# Fitting a nanobody to ThiS

A phenylalanine sits in a loop of ThiS, a small bacterial sulfur carrier protein, offering a binder an aromatic ring to lean on. Nearby, a strand of the target runs out into its C-terminal tail. Our binder is a nanobody that spans both features. All structures and outcomes here come from computation, and none from experiment.

Target: MRISVTVNGTKREFEAPVNIGGALKVEGYEGMLVAVAVNGHFVPKAQHGVSRLKDGDEVEIVSPMQGG

Starting nanobody: QVQLVESGGGLVQAGGSLRLSCAASGRTDGIDLMGWFRQAPGKERDIVAAIKISSGRTYYADSVKGRFTISRDNAKNTVYLQMNSLKPEDTAVYYCNALRRGPPPPGGEVSWGQGTQVTVSS

This is the structural model for those sequences.
Amino acid sequence: MRISVTVNGTKREFEAPVNIGGALKVEGYEGMLVAVAVNGHFVPKAQHGVSRLKDGDEVEIVSPMQGG
Amino acid sequence: QVQLVESGGGLVQAGGSLRLSCAASGRTDGIDLMGWFRQAPGKERDIVAAIKISSGRTYYADSVKGRFTISRDNAKNTVYLQMNSLKPEDTAVYYCNALRRGPPPPGGEVSWGQGTQVTVSS
């Protein structure tokens, strides 16, 4: 089953079931230091491997800025 | 080019309150998302809250939602973290930083300030 999720303002599709860690891998973030919010709630990194996404979720993937 | 300075930490009893400040100076144009992080000894640095400067939209970790409030004063280029109902588990060094959508820049280290220590005694 495929679900539609908004990632950083762009609609993306994933094959459900999918957790945050799986979505990060598909989107090219594997191994990167990012923070992830789902529907306005930051999900701790320790929960990325078990927290599932649902159709219609709004996901923000953000990282701290470097100087300059 | 941007400088961020954290302040307002201290020692407080459980149930108490503190207000942290993140003062930005230098080149602040183009910064639309600001966040607070915390790091307890032996733990990874985790995001606590973020605010979109242009809209005021807020984001919180579940562990602090309802107790902490992030806010902004655009005239002073300052972001605040109001921390109420503090628990010993909130003990950490708190850092602010600017955030962006997407991955960190390739080959660069993330720059952090000295942070501000918050210690909550039982």

Numbering runs sequentially along each chain, without an antibody numbering scheme. Residues of the target are always marked as such; the rest are the nanobody's.

At the start, CDR2 and the neighboring framework cover target Phe42, while CDR3 follows target Ile61 through Gln66. Each mutant is built on, and compared with, the best design so far, called the incumbent.

## R100G and G108W

Is the predicted effect of R100G with G108W on affinity positive, negative or null?

Result: Null, most likely. In CDR3, Gly100 keeps the backbone hydrogen bond to target Ser63 but gives up arginine's contact with target Met65. Trp108 reaches Met65, Gly67 and Gly68 in the target's tail, where glycine only grazed target Gln66. Backbone bonds to target Gly40 and Ile61 disappear, so gains and losses may cancel.

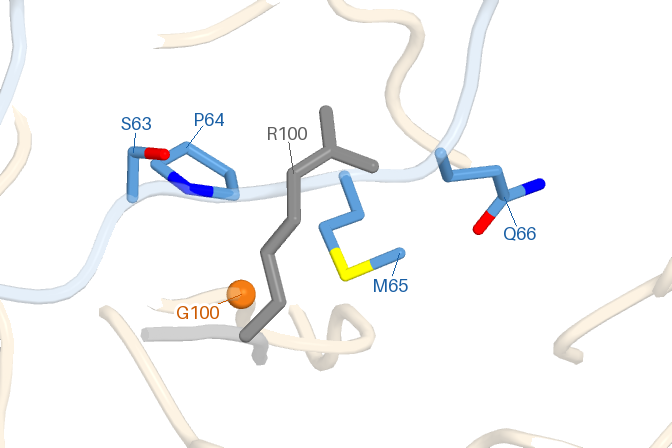
R100G near target Ser63 and Met65, with the old side chain gray, the new one orange and target residues blue. Each close-up shows one of several predicted models, with close polar atoms joined by dashes; the text follows the consensus of the predictions, so the two can differ.

## R100S and G102L

Should the mutant with R100S and G102L bind worse than the incumbent?

Result: No, it is predicted to bind about equally. Ser100 also holds target Ser63 through its backbone, which suggests the arginine side chain is dispensable. Leu102, further along CDR3, loses glycine's hydrogen bonds to target Ile61 and Ser63, but new bonds from the Arg101 backbone to target Asn8 and Tyr29 may compensate.

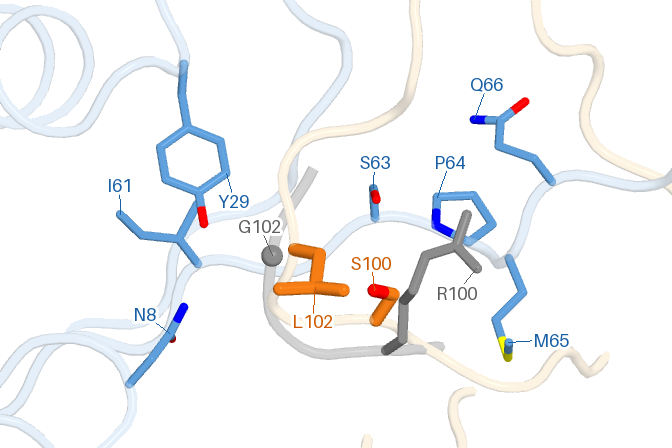
R100S and G102L beside target Tyr29, Ile61 and Ser63.

## L33Y and L99S

Do L33Y and L99S together enhance predicted binding?

Result: No, they reduce it. Leu33 in CDR1 and Leu99 in CDR3 both rest against target Val62. Tyr33 keeps that contact and hydrogen-bonds to target Asn8 and Glu60, while Ser99 trades it for a bond to the target's Ser63 backbone. The nanobody shifts, and Tyr60 loses its backbone bonds to target Gly40 and Phe42. The new polar contacts apparently cannot make up for this.

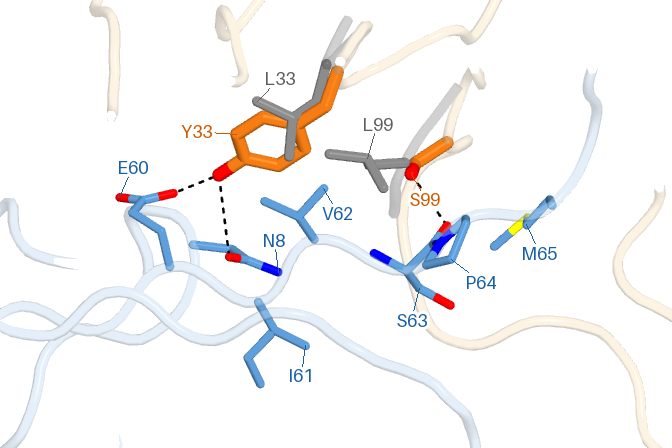
L33Y and L99S near target Asn8, Glu60 and Val62, with the old binder laid onto the new pose.

## N97L and R101W

Do N97L and R101W leave predicted binding intact?

Result: No, they impair it severely, and no reliable complex emerges. Of these CDR3 residues, Asn97 only skims target Pro64 and Met65, whereas Arg101 hydrogen-bonds to target Asn8 and forms a salt bridge with target Glu60. Tryptophan cannot supply that charge, a plausible cause, though Leu97 may share the blame.

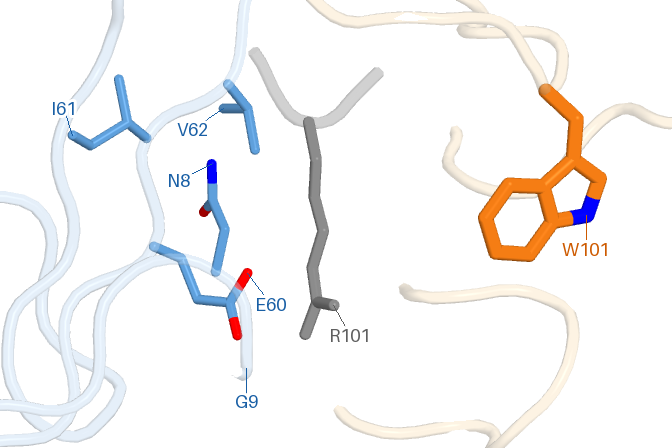
R101W near target Asn8 and Glu60, with the mutant laid onto the earlier design's pose.

## Y59E and L99Q

How would you rate Y59E with L99Q for predicted affinity?

Result: Strongly negative, with no dependable binding arrangement. In the incumbent, Tyr59 of CDR2 lies against target Gly40 and Phe42, and Leu99 against target Val62. Putting charged or polar groups on both patches probably forfeits the benefit of burying nonpolar surface.

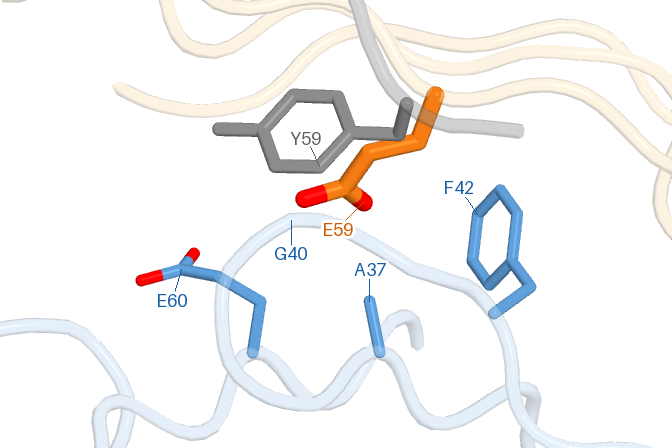
Y59E beside target Gly40, Phe42 and Glu60.

## L99I

Would you expect the L99I mutant to bind worse than the incumbent?

Result: Yes, the prediction is worse. Isoleucine still touches target Val62, and Asn97 gains contact with target Pro64, but Pro103 leaves target Met32. Since the two side chains are similarly hydrophobic, shape seems to matter: branching next to the backbone may disturb the loop.

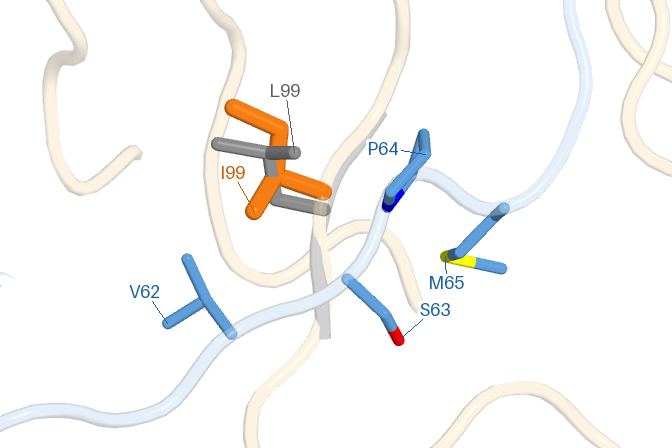
L99I beside target Val62 and Pro64.

## Y59K and L99Q

Does Y59K with L99Q improve modelled binding?

Result: No, it reduces it greatly, again leaving no credible complex. Lysine replaces the ring beside target Phe42 and fares like glutamate. Both mutants also put glutamine where leucine meets target Val62, so neither isolates the effect of charge at position 59.

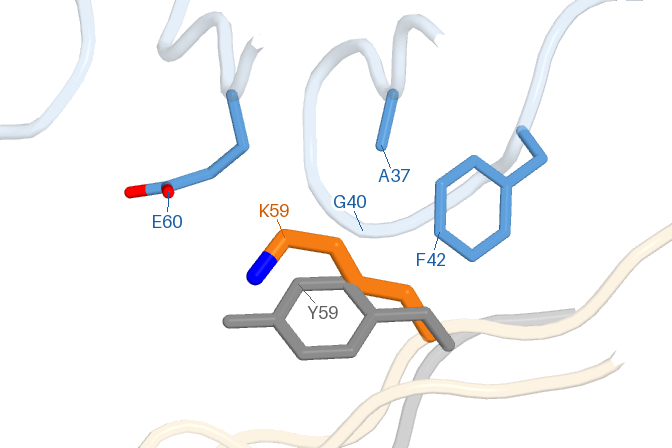
Y59K beside target Gly40, Phe42 and Glu60.

## A98M

Does predicted binding survive A98M?

Result: Yes, essentially untouched. Like alanine, methionine at this CDR3 position lies against target Met65 and pairs with its backbone. The longer, flexible side chain fits but finds no new partner.

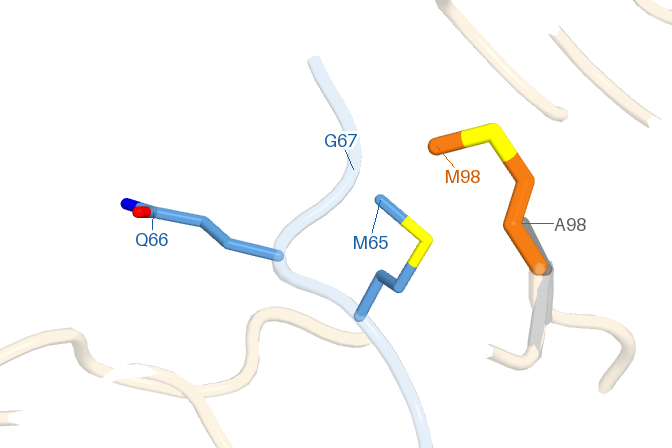
A98M near target Met65, Gln66 and Gly67.

## A98P and S111I

Are A98P and S111I together positive, negative or null for predicted affinity?

Result: Probably null. Pro98 preserves both kinds of contact with target Met65. At the end of CDR3, Ile111 settles against target Gly67, which serine hardly reached. Extra nonpolar contact with the tail brings no evident reward.

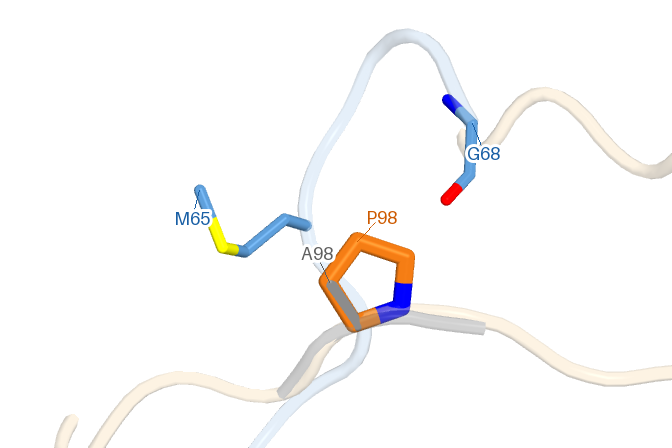
A98P near target Met65 and Gly68.

## G102I

Should G102I weaken binding relative to the incumbent?

Result: No, the two are predicted to be about level. Isoleucine loses glycine's bonds to target Ile61 and Ser63. New contacts, Ile31 with target Met65 and Leu99 with target Pro64, may offset this and other losses along CDR3.

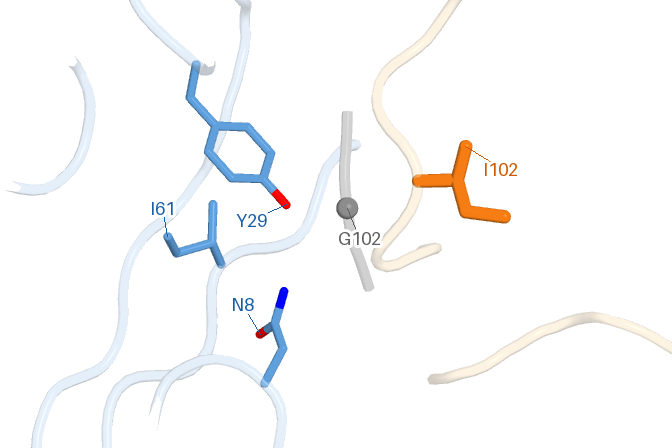
G102I near target Asn8, Tyr29 and Ile61.

## G102D

Does G102D enhance predicted binding?

Result: No, it is about unaltered. Aspartate drops the same bonds and only brushes target Tyr29 and Ser63, while the Arg101 backbone gains a bond to target Asn8. Charged and hydrophobic replacements behave alike here, perhaps because neither really engages the target.

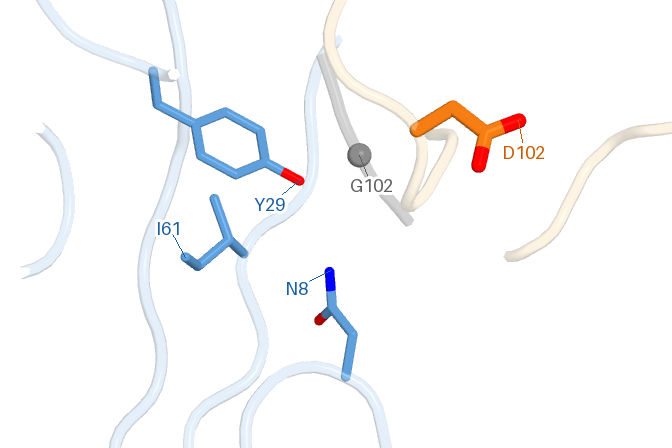
G102D near target Asn8, Tyr29 and Ile61.

## L99V and P103M

Do L99V and P103M preserve modelled binding?

Result: No, the damage is large, and the nanobody has no convincing placement. Valine shortens the side chain facing target Val62 and branches early, like isoleucine. Methionine removes a proline that rests on target Tyr29 and Met32 and probably stiffens CDR3. Either change could be responsible.

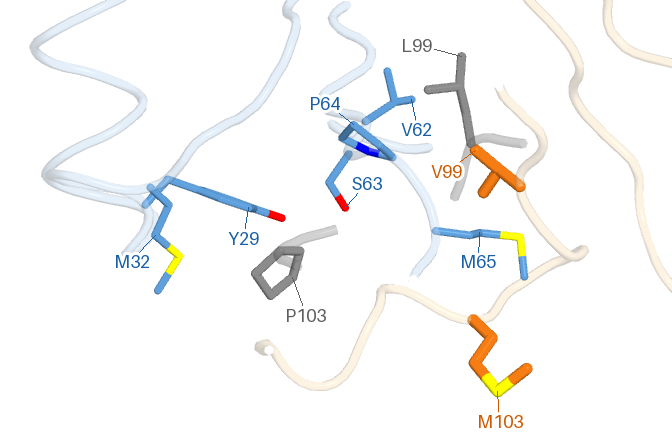
L99V and P103M near target Tyr29, Met32 and Val62, with the mutant laid onto the earlier design's pose.

## L99F and E109P

What rating do L99F and E109P earn for predicted affinity?

Result: Strongly negative, with no trustworthy structure. Phenylalanine may be too bulky for leucine's place on target Val62. Proline, lacking a backbone NH, may disrupt the stretch of CDR3 where Glu109 bonds to target Gln66. The two effects cannot be separated.

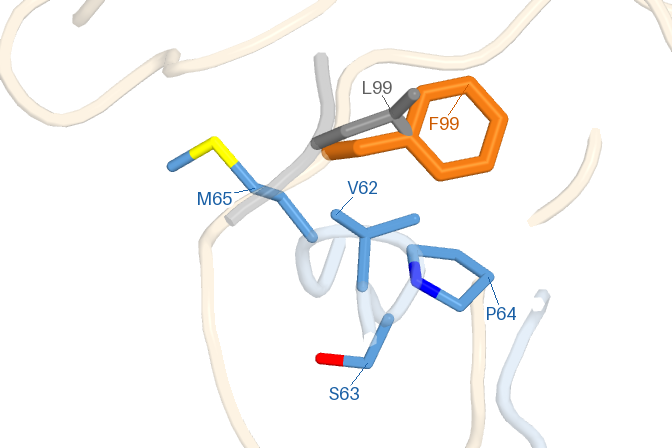
L99F beside target Val62 and Pro64.

## A98S

Should the A98S mutant bind worse than the incumbent?

Result: No, it is predicted to bind better, and it becomes the incumbent. Serine keeps the backbone pairing with target Met65 and adds a hydrogen bond to the target's Gln66 backbone. Asn97 and Ser111 also gain bonds to the tail, and Leu99 reaches target Pro64. A small hydroxyl seems well suited to the tail's exposed peptide groups.

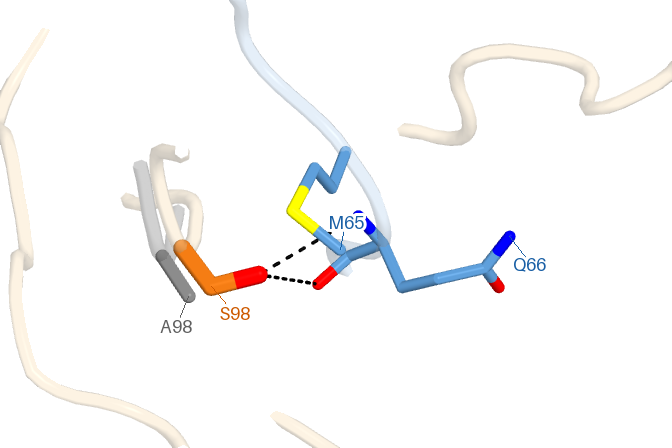
A98S beside target Met65 and Gln66.

## Y59M

Does Y59M strengthen predicted binding?

Result: Yes, it does, and it joins A98S in the incumbent. Methionine keeps tyrosine's contacts with target Gly40 and Phe42, though not one with target Glu60. Framework Asp46 gains a bond to target Lys45, while Arg57 loses its salt bridge with target Glu58. The contacts do not clearly explain the gain; a flexible nonpolar chain may simply fit better.

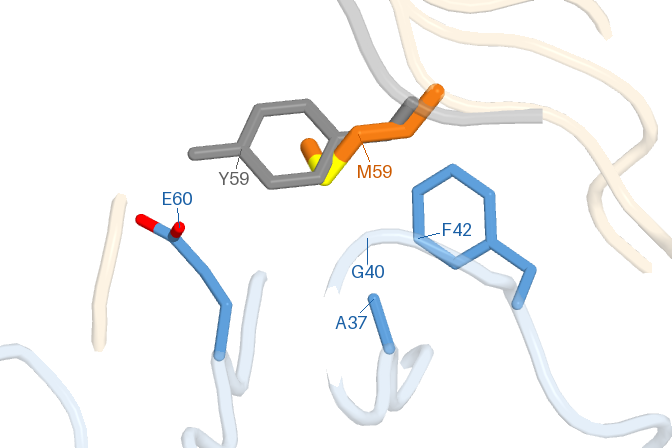
Y59M beside target Ala37, Gly40 and Phe42.

## S98Y

Does S98Y leave predicted binding intact?

Result: No, it impairs it greatly. Tyrosine holds on to target Met65 but loses serine's bonds to target Gln66. Asn97 also releases that residue, and framework Leu4 loses target Gly67 and Gly68. Methionine was tolerated here earlier, so the rigid ring, more than length alone, may be displacing the tail.

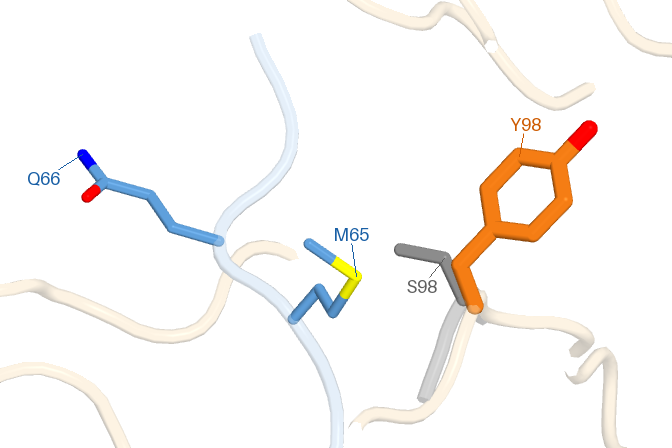
S98Y beside target Met65 and Gln66.

## G102L

On the present incumbent, is G102L alone positive, negative or null for predicted affinity?

Result: Negative, most likely. Leucine keeps the bond to target Ser63 but loses the backbone pairing with target Ile61, despite a new bond from Arg101 to target Asn8. The same change was neutral alongside R100S in the starting design, so its cost appears to depend on the surrounding sequence.

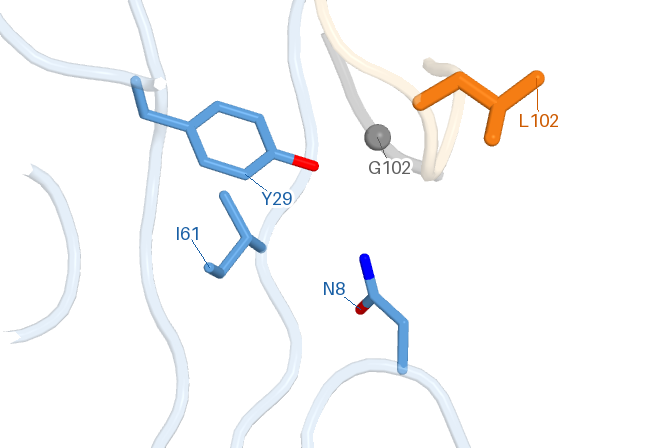
G102L near target Asn8, Tyr29 and Ile61.

## A50S and S98N

Would the mutant with A50S and S98N be expected to bind worse than the incumbent?

Result: No, it should bind better, and both changes are kept. Ser50 in CDR2 touches target Phe42 as alanine did. Asn98 gives up the bonds to target Gln66, but lies against target Met65 and keeps that backbone pairing. Met59 now reaches target Ala37, and framework Asp62 presses against target His41. A closer fit around this loop may explain the gain, though neither change can be credited alone.

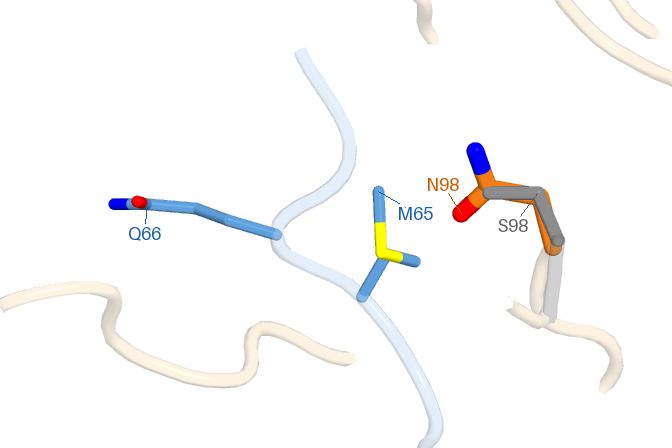
S98N beside target Met65 and Gln66.

## G102Y

Does G102Y enhance predicted binding?

Result: No, it reduces it. Tyrosine keeps the bond to target Ser63 but, like every replacement tried here, loses the pairing with target Ile61. Asn97 also loses its bond to target Met65, and Pro104 leaves target Ser63. Glycine probably permits a backbone shape that matters more in the improved designs.

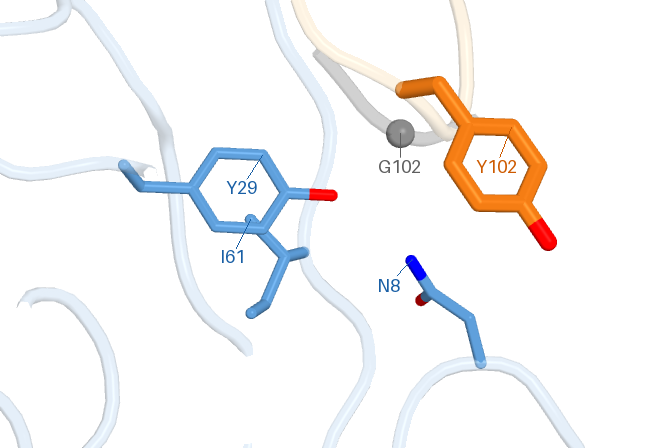
G102Y near target Asn8, Tyr29 and Ile61.

## The final design

The best design carries A50S, Y59M and A98N, the last reached by way of serine. It is predicted to bind far better than the starting nanobody, and its interface is modelled with confidence.

Final nanobody: QVQLVESGGGLVQAGGSLRLSCAASGRTDGIDLMGWFRQAPGKERDIVASIKISSGRTMYADSVKGRFTISRDNAKNTVYLQMNSLKPEDTAVYYCNNLRRGPPPPGGEVSWGQGTQVTVSS

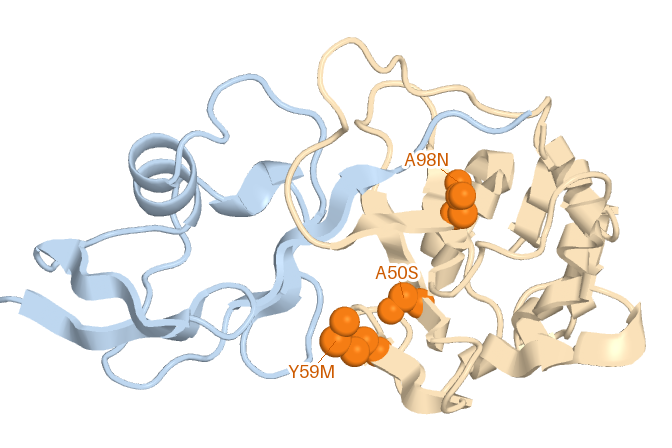
The final complex, with the target pale blue, the binder pale orange and side chains that differ from the start as orange spheres.

## What ThiS wants from a binder

Around target Phe42, the predictions favor nonpolar cover from Ile47 and Met59, a small residue at position 50, and backbone pairing through Tyr60. Methionine outperforms tyrosine at position 59, while charged residues there appear only in poor double mutants.

Against target Val62 and Pro64, they favor leucine at position 99, supported by Leu33 on the valine and Trp112 on the proline. Every mutant that replaces Leu99 is predicted to bind worse, even with isoleucine as the sole change.

Along the target's strand and tail, the preferred designs pair backbone with backbone: Gly102 with target Ile61, position 100 with target Ser63, and position 98 with target Met65. Position 98 does best with a small polar side chain, serine or (alongside Ser50) asparagine, whereas position 100 seems permissive. Arg101 and Pro103 look worth keeping, though each is tested only in a double mutant.

The predictions argue against tyrosine at position 98, bulky replacements for Gly102 in the improved designs, and new polar contacts that come at the price of the hold on target Val62 and Phe42.